Biochemist: The target is a phage-related protein from Pseudomonadota, possibly just one domain of it: MRKEKPIDWRGSSFRDIKDDSIFTPNARKEAGFQLNRIQAGLEPDDWKPFDVVGAGTKEIRINIGDGWFRVMYLAKFPEAVYVLHCFKKKTTATSKHDKDIAAVRYKAVIQERSK

The starting binder is a nanobody, numbered sequentially rather than by an antibody scheme: DVQLVESGGGLVQPGGSLRLSCVASGFPLDLWLTGWVRQAPGKGLEWVSDIYRSGDVDYADSVKGRFAISRDNAKNTLYLQMNRLKPEDTAVYYCARHSVNLFDYSDLGNFIAGQGTQVTVSS

Modelled complex:
């Protein structure tokens, strides 16, 4: 049985990925393709673990002519793919600001699941 | 198969109210990001409101304070309570489940949506 996992967009992550000032249309289309793979139980084409945000967190890496874009997500639980934070990188390292945003949202997911 | 069916539209005078319903089948409504979009005559699609899996809600500025989105998980039904209706609210209203394939509100093909229900606000 294959069922497409729903996506649980945390905080402003859905607004951010739709915002052209954050994600270019090409980056958004690529993010959608990779998220669709994750919904089907696959890994994205280019990703890295990001456990500093929380255990099991992964970061989709989208490096295209329009820039470097990232989607932090958590897919280890069976009920949903949790999208924690969507952003454009300004430097080669993910900023503390972006890590902190994702970490707060990670914690909220864990708290909701423990109820 | 996944299906959404809108109802509750009609002709109403300015200042009036309507409650739209959207019955979903083929998926549990409360597990997906869902909402309402509308299309005025000769215009593109306009986002109206979303309800998140968490139950959090969001509204377009043009309807904030007048419209209220809700859902009844037992009936797998999404609602839009529309109050203090204005002529500019005249549109076909669609219930929609968001898709990651395309993130473009200008095309219904970017959503799983129903047939729509007509709301006309006129004296």
């Amino acid at each position: 049985m294959r069922k497409e996992k729903p996506i649980d967009w945390r905080g402003s992550s859905f607004r951010d990925i739709k915002d052209d000032s954050i994600f270019t249309p090409n980056a958004r289309k690529e993010a959608g393709f990779q998220l669709n793979r994750i919904q089907a139980g696959l890994e994205p084409d280019d990703w890295k673990p990001f456990d500093v945000v929380g255990a099991g967190t992964k970061e989709i890496r989208i490096n295209i002519g329009d820039g470097w874009f990232r989607v932090m997500y958590l897919a280890k639980f069976p009920e949903a793919v949790y999208v924690l934070h969507c952003f454009k990188k300004k430097t080669t390292a993910t900023s503390k600001h972006d890590k902190d945003i994702a970490a707060v949202r990670y914690k909220a997911v864990i708290q909701e699941r423990s109820k | 198969d996944v299906q959404l069916v809108e109802s509750g539209g009609g002709l109403v005078q300015p200042g009036g109210s309507l409650r739209l319903s959207c019955v979903a089948s083929g998926f549990p409504l409360d597990l997906w990001l869902t909402g309402w979009v509308r299309q005025a005559p000769g215009k593109g699609l306009e986002w109206v409101s979303d309800i998140y899996r968490s139950g959090d809600v969001d509204y377009a500025d043009s309807v904030k304070g007048r419209f209220a989105i809700s859902r009844d998980n037992a009936k797998n039904t999404l609602y839009l309570q529309m109050n203090r209706l204005k002529p500019e609210d005249t549109a076909v209203y669609y219930c929609a489940r968001h898709s990651v394939n395309l993130f473009d509100y200008s095309d219904l093909g970017n959503f799983i949506a129903g047939q729509g229900t007509q709301v006309t606000v006129s004296s």

What does the site look like?

Structural biologist: On the target, strand residue Trp9 and helix residues Phe14 and Ile17 offer hydrophobic surface. The site also includes a loop carrying Glu4, Lys5 and Pro6, and the basic helix residues Arg15, Lys18, Arg28 and Lys29. All structures and outcomes here are computed, not measured.

Biochemist: How does the candidate with L33I and D50N fare?

Structural biologist: It ranks worse than the start, which remains the parent sequence, the best so far. Binder Leu33 rests against target Trp9 and Phe14, while binder Asp50 only grazes Phe14. The candidate has no reliable pose, and neither replacement can be blamed alone.

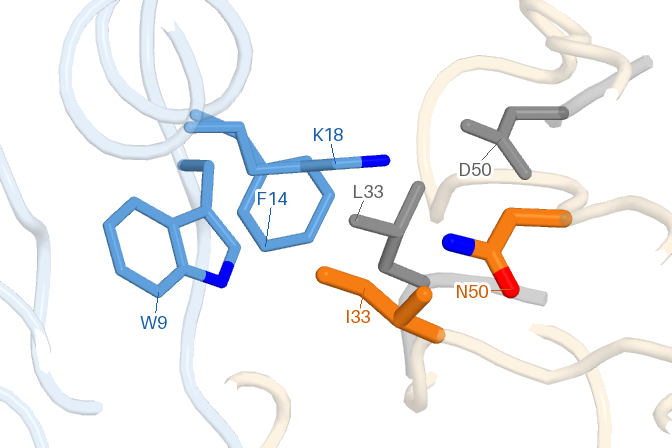
L33I and D50N near target Trp9, Phe14 and Lys18, with old side chains gray, new ones orange and target residues blue. Dashes in these pictures mark polar contacts in a single prediction; the text counts only contacts that most of the models share.

Biochemist: What about D104V?

Structural biologist: It is predicted to strengthen binding and is carried forward. Neither side chain makes a steady target contact at this stage, so contacts do not explain the gain.

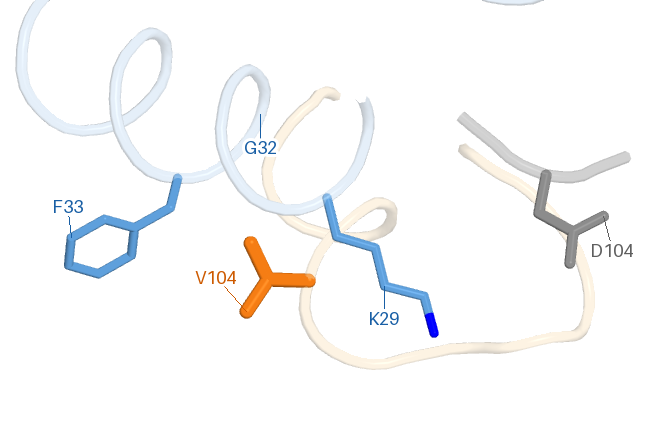
D104V near target Lys29, Gly32 and Phe33, with the old binder overlaid on the new pose.

Biochemist: And L31A with R53A?

Structural biologist: The pair outperforms the parent sequence in silico and is kept. The pose shifts, and binder Ala31 settles against target Pro6, which leucine hardly reached. Binder Ala53 gives up arginine's packing and salt bridge with target Asp8, so that bridge appears dispensable.

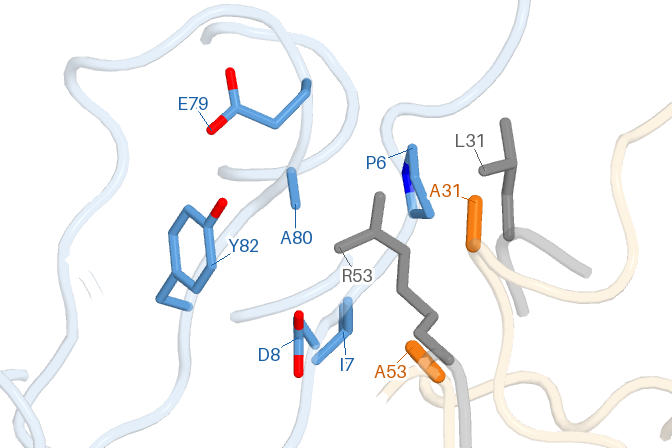
R53A and L31A near target Pro6, Ile7 and Asp8.

Biochemist: What happens with A31D, L33G, V100L and Y105A?

Structural biologist: The predicted effect is strongly negative, with no dependable pose. All four alter contact residues: binder Ala31 meets target Pro6, Leu33 the target's two aromatic side chains, Val100 a patch including target Gly32 and Asn36, and Tyr105 target Arg28. Lost packing is a plausible cause.

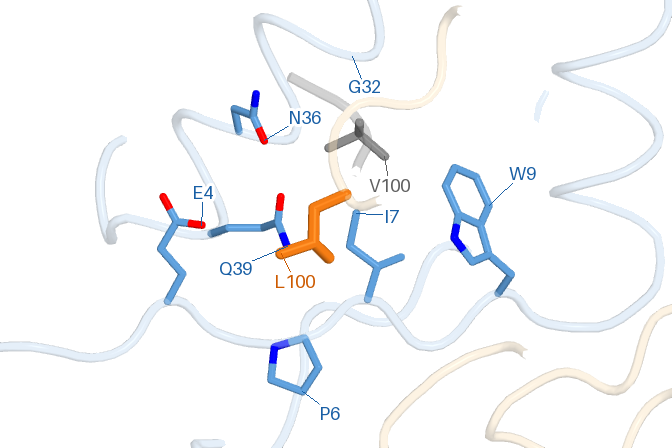
V100L near target Ile7, Trp9, Gly32 and Asn36.

Biochemist: How about D56E with F103L?

Structural biologist: That candidate underperforms in silico. Binder Glu56 gains a salt bridge to target Arg15, but Leu103 touches only target Lys29, whereas phenylalanine covered target Trp9, Phe14, Ile17, Arg28 and Gly32. Binder Val100 and Asn101 also lose target Trp9 and Asn36, respectively. The new bridge apparently cannot compensate.

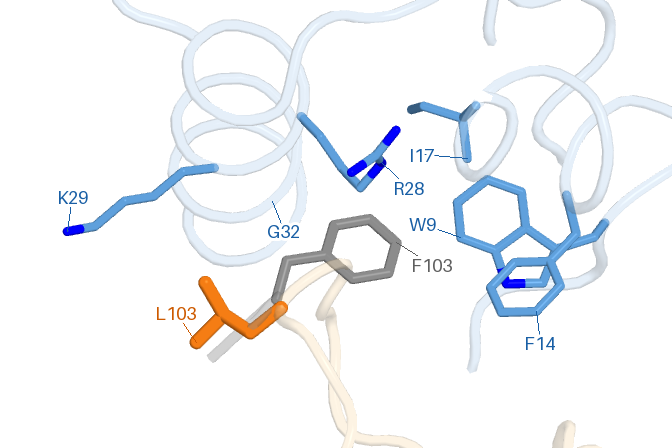
F103L near target Trp9, Phe14, Ile17 and Lys29.

Biochemist: What do W32N and L33V do?

Structural biologist: They are predicted to weaken binding greatly. Binder Trp32 lies along target Glu4, Lys5 and Pro6, and binder Leu33 against target Trp9 and Phe14. Shrinking both probably removes too much packing surface, and no credible pose emerges.

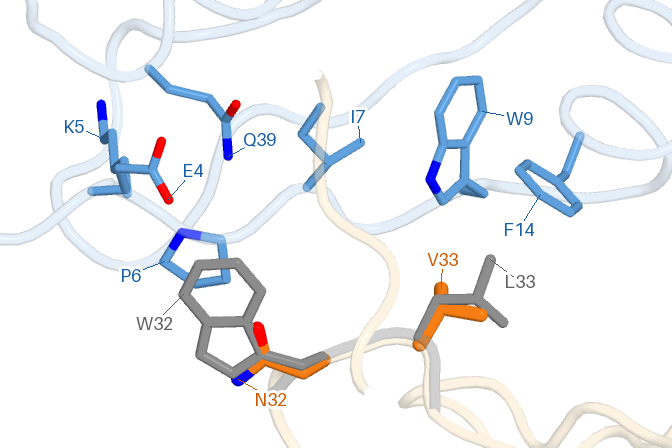
W32N and L33V overlaid on the earlier pose, near target Pro6, Trp9 and Phe14.

Biochemist: And G26D, A53H, D58Q and N101E together?

Structural biologist: They rank far worse, and the binder cannot be placed with confidence. In the parent sequence, Gly26 and Ala53 skim target Lys3 and Asp8, Asn101 meets target Asn36, and Asp58 forms a salt bridge with target Arg15. Neutral glutamine cannot preserve that charge pair, which may contribute.

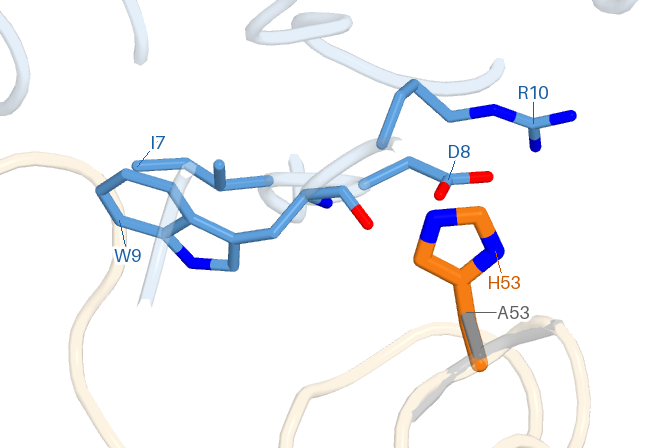
A53H overlaid on the earlier pose, near target Asp8, Trp9 and Arg10.

Biochemist: What about W32L alone?

Structural biologist: It is predicted to impair binding severely, leaving no reliable pose. Leucine is still hydrophobic, so the target's loop from Glu4 to Pro6 seems to favor the broad, flat ring of tryptophan.

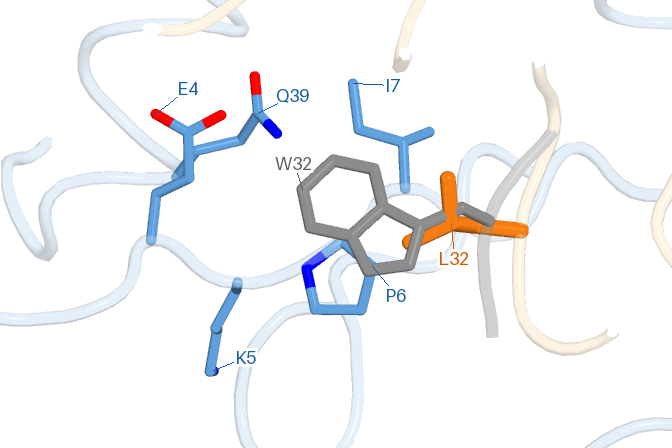
W32L near target Glu4, Lys5 and Pro6.

Biochemist: How do G26K and L102S fare?

Structural biologist: This candidate ranks better and becomes the parent sequence. Neither new residue touches the target steadily, and glycine's faint contact with target Lys3 disappears. Binder Val100 also loses target Ile7 and Trp9, and binder Asn101 loses target Asn36. The contacts leave the improvement unexplained.

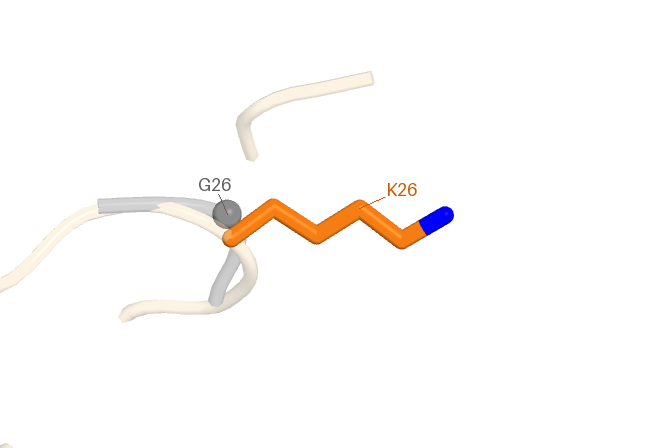
G26K, with no target residue close enough to draw.

Biochemist: What comes of A31V with L33I?

Structural biologist: It underperforms by a wide margin in silico. Binder Val31 still meets target Pro6, and Ile33 still meets target Trp9 and Phe14, while binder Tyr52 trades target Trp9 for Arg15. Both replacements branch close to the backbone and may fit less well, but such similar contacts hardly explain so large a drop.

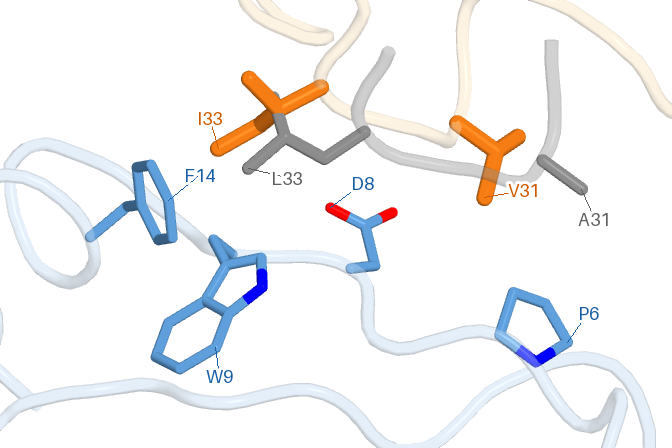
L33I and A31V near target Pro6, Trp9 and Phe14.

Biochemist: And L33F by itself?

Structural biologist: The predicted effect is sharply negative, and no trustworthy pose remains. The space leucine fills against target Trp9 and Phe14 probably cannot accommodate a larger, rigid ring.

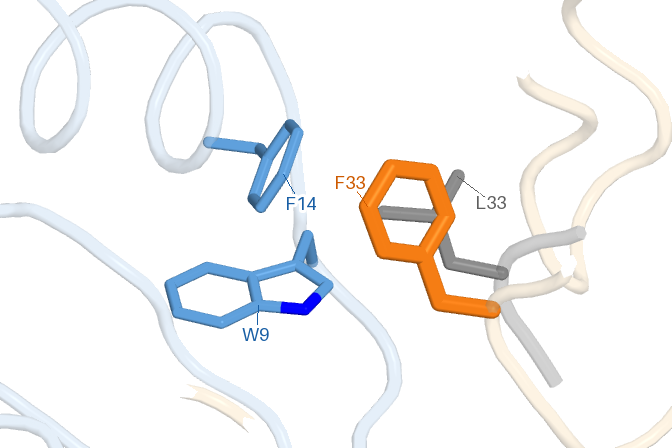
L33F near target Trp9 and Phe14.

Biochemist: What does F103L do on its own?

Structural biologist: It is predicted to improve binding and is kept. Binder Leu103 retains target Trp9, Phe14, Ile17 and Arg28, exchanging Gly32 for Lys18, so an aliphatic side chain seems to suit this hydrophobic patch. The earlier candidate with F103L also carried D56E and lacked G26K and L102S, which suggests that context matters.

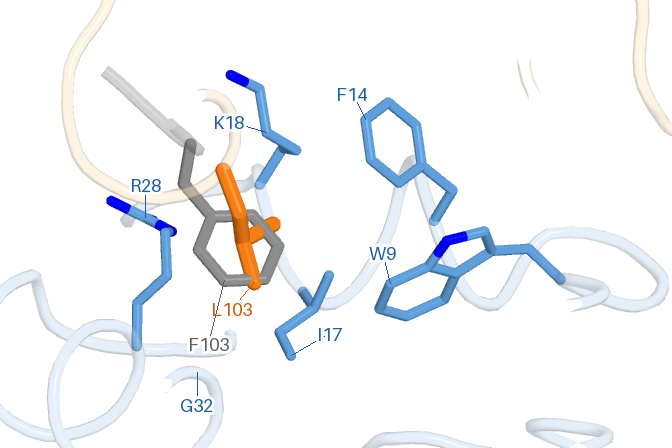
F103L near target Trp9, Phe14, Ile17, Lys18 and Arg28.

Biochemist: How about D50S with Y52S?

Structural biologist: The pair ranks far worse. Binder position 50 still just brushes target Phe14, but Ser52 scarcely reaches target Trp9, where tyrosine pressed against both. Binder Ala31 loses target Pro6, while binder Asp56 gains a hydrogen bond to the backbone of target Gly11. Losing the ring is the likeliest cause, though it is not isolated.

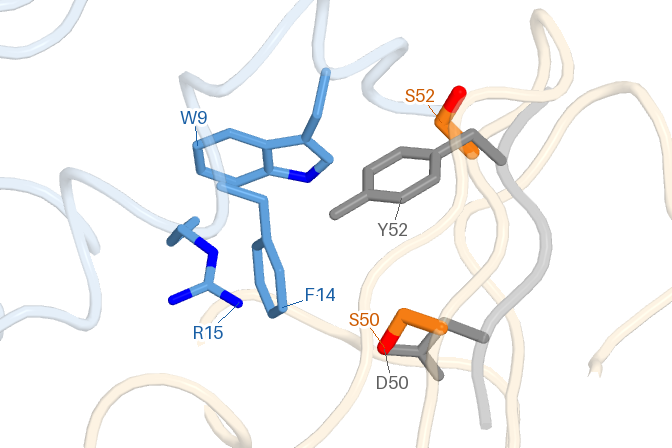
Y52S and D50S near target Trp9, Phe14 and Arg15.

Biochemist: What about Y52F, V57I, S106L and N110S?

Structural biologist: Together they outperform the parent sequence in silico, and all four carry forward. Binder Phe52 keeps the contacts with target Trp9 and Phe14, so tyrosine's hydroxyl appears unnecessary. Binder Ile57 now grazes target Arg15, while positions 106 and 110 have no lasting contact before or after. No single replacement can take the credit.

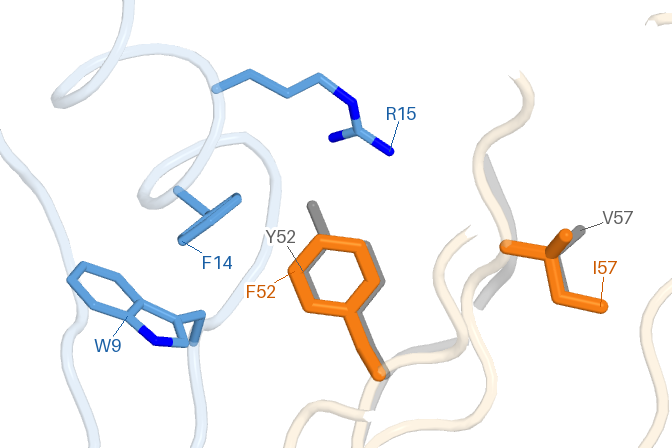
Y52F and V57I near target Trp9, Phe14 and Arg15.

Biochemist: And D50Y with L103Q?

Structural biologist: They are predicted to weaken binding substantially. Binder Gln103 loses leucine's hold on target Trp9, Phe14, Ile17 and Arg28, and the pose shifts. Binder Tyr50 now leans on target Phe14 and other contacts form, but packing on target Lys5 and Pro6 is reduced, and binder Ser102 loses a backbone hydrogen bond to target Lys18. A polar amide probably suits the hydrophobic patch poorly.

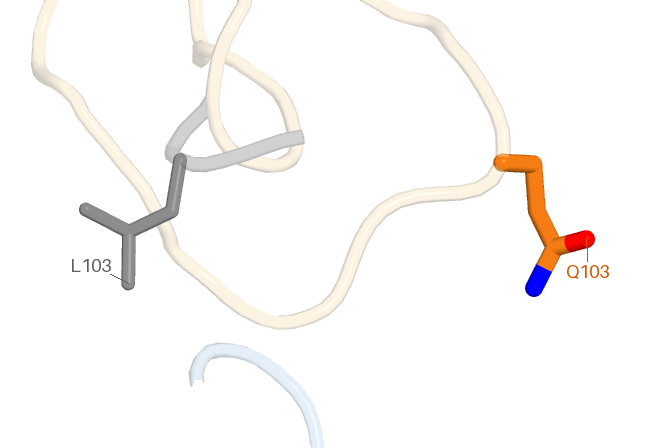
L103Q, with the old binder overlaid on the new pose and no target residue close enough to draw.

Biochemist: What happens with D58W and L103E?

Structural biologist: That candidate underperforms badly in silico and has no convincing pose. It removes the binder's salt bridge to target Arg15 and puts a charge where leucine met target Trp9, Phe14 and Ile17. Either could be costly.

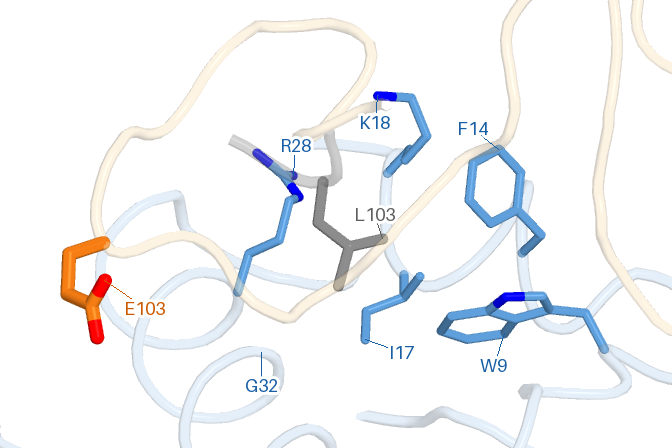
L103E overlaid on the earlier pose, near target Trp9, Phe14, Ile17 and Arg28.

Biochemist: How does D58P fare?

Structural biologist: It ranks far worse, with no dependable placement. Proline cannot pair with target Arg15 as aspartate does, and it may also distort the binder's backbone.

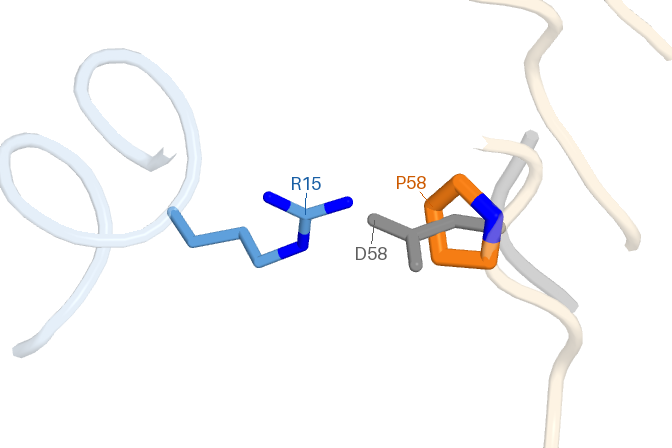
D58P overlaid on the earlier pose, near target Arg15.

Biochemist: And S54T?

Structural biologist: The predicted effect is about neutral, so the parent sequence stays. Binder Ser54 lightly touches target Asp8 and Arg10. Threonine makes fuller contact with Arg10, without evident benefit.

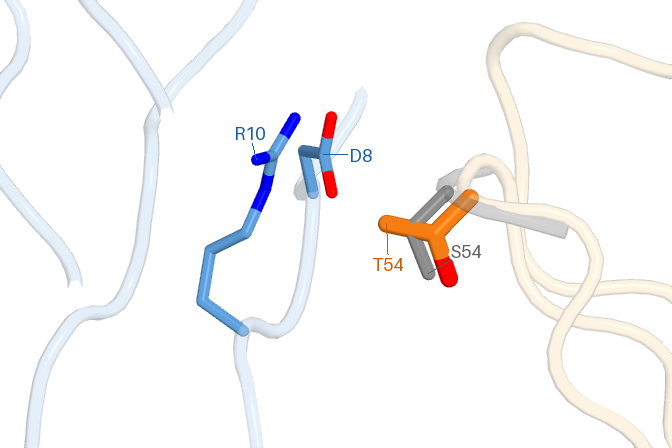
S54T near target Asp8 and Arg10.

Biochemist: Which design is best overall?

Structural biologist: The one carrying G26K, L31A, Y52F, R53A, V57I, L102S, F103L, D104V, S106L and N110S. It ranks far better than the start and has a confidently predicted interface: DVQLVESGGGLVQPGGSLRLSCVASKFPLDAWLTGWVRQAPGKGLEWVSDIFASGDIDYADSVKGRFAISRDNAKNTLYLQMNRLKPEDTAVYYCARHSVNSLVYLDLGSFIAGQGTQVTVSS

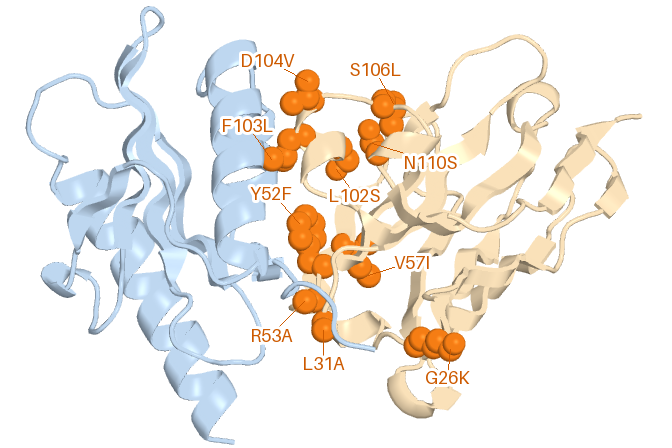
The final complex, with the target pale blue, the binder pale orange and side chains that differ from the start as orange spheres.

Biochemist: So what does this target want from a binder?

Structural biologist: The predictions favor well-fitted hydrophobic side chains around target Trp9 and Phe14: leucine at binder positions 33 and 103, and an aromatic ring at 52. Along the target's Pro6 loop, they favor a small Ala31 beside a broad Trp32. Binder Asp58 supplies an acid for target Arg15, and the backbone of binder Ser102 hydrogen-bonds to target Lys18. Binder Val100 adds packing on target Gly32 and Asn36, as Val104 does on target Arg28 and Lys29 in the final model.

On the binder, the predictions argue against shrinking Trp32, reshaping Leu33, removing the ring at 52, losing the acid at 58 or making 103 polar. Of these warnings, only W32L, L33F and D58P rest on single replacements, and the rest are inferred from combinations.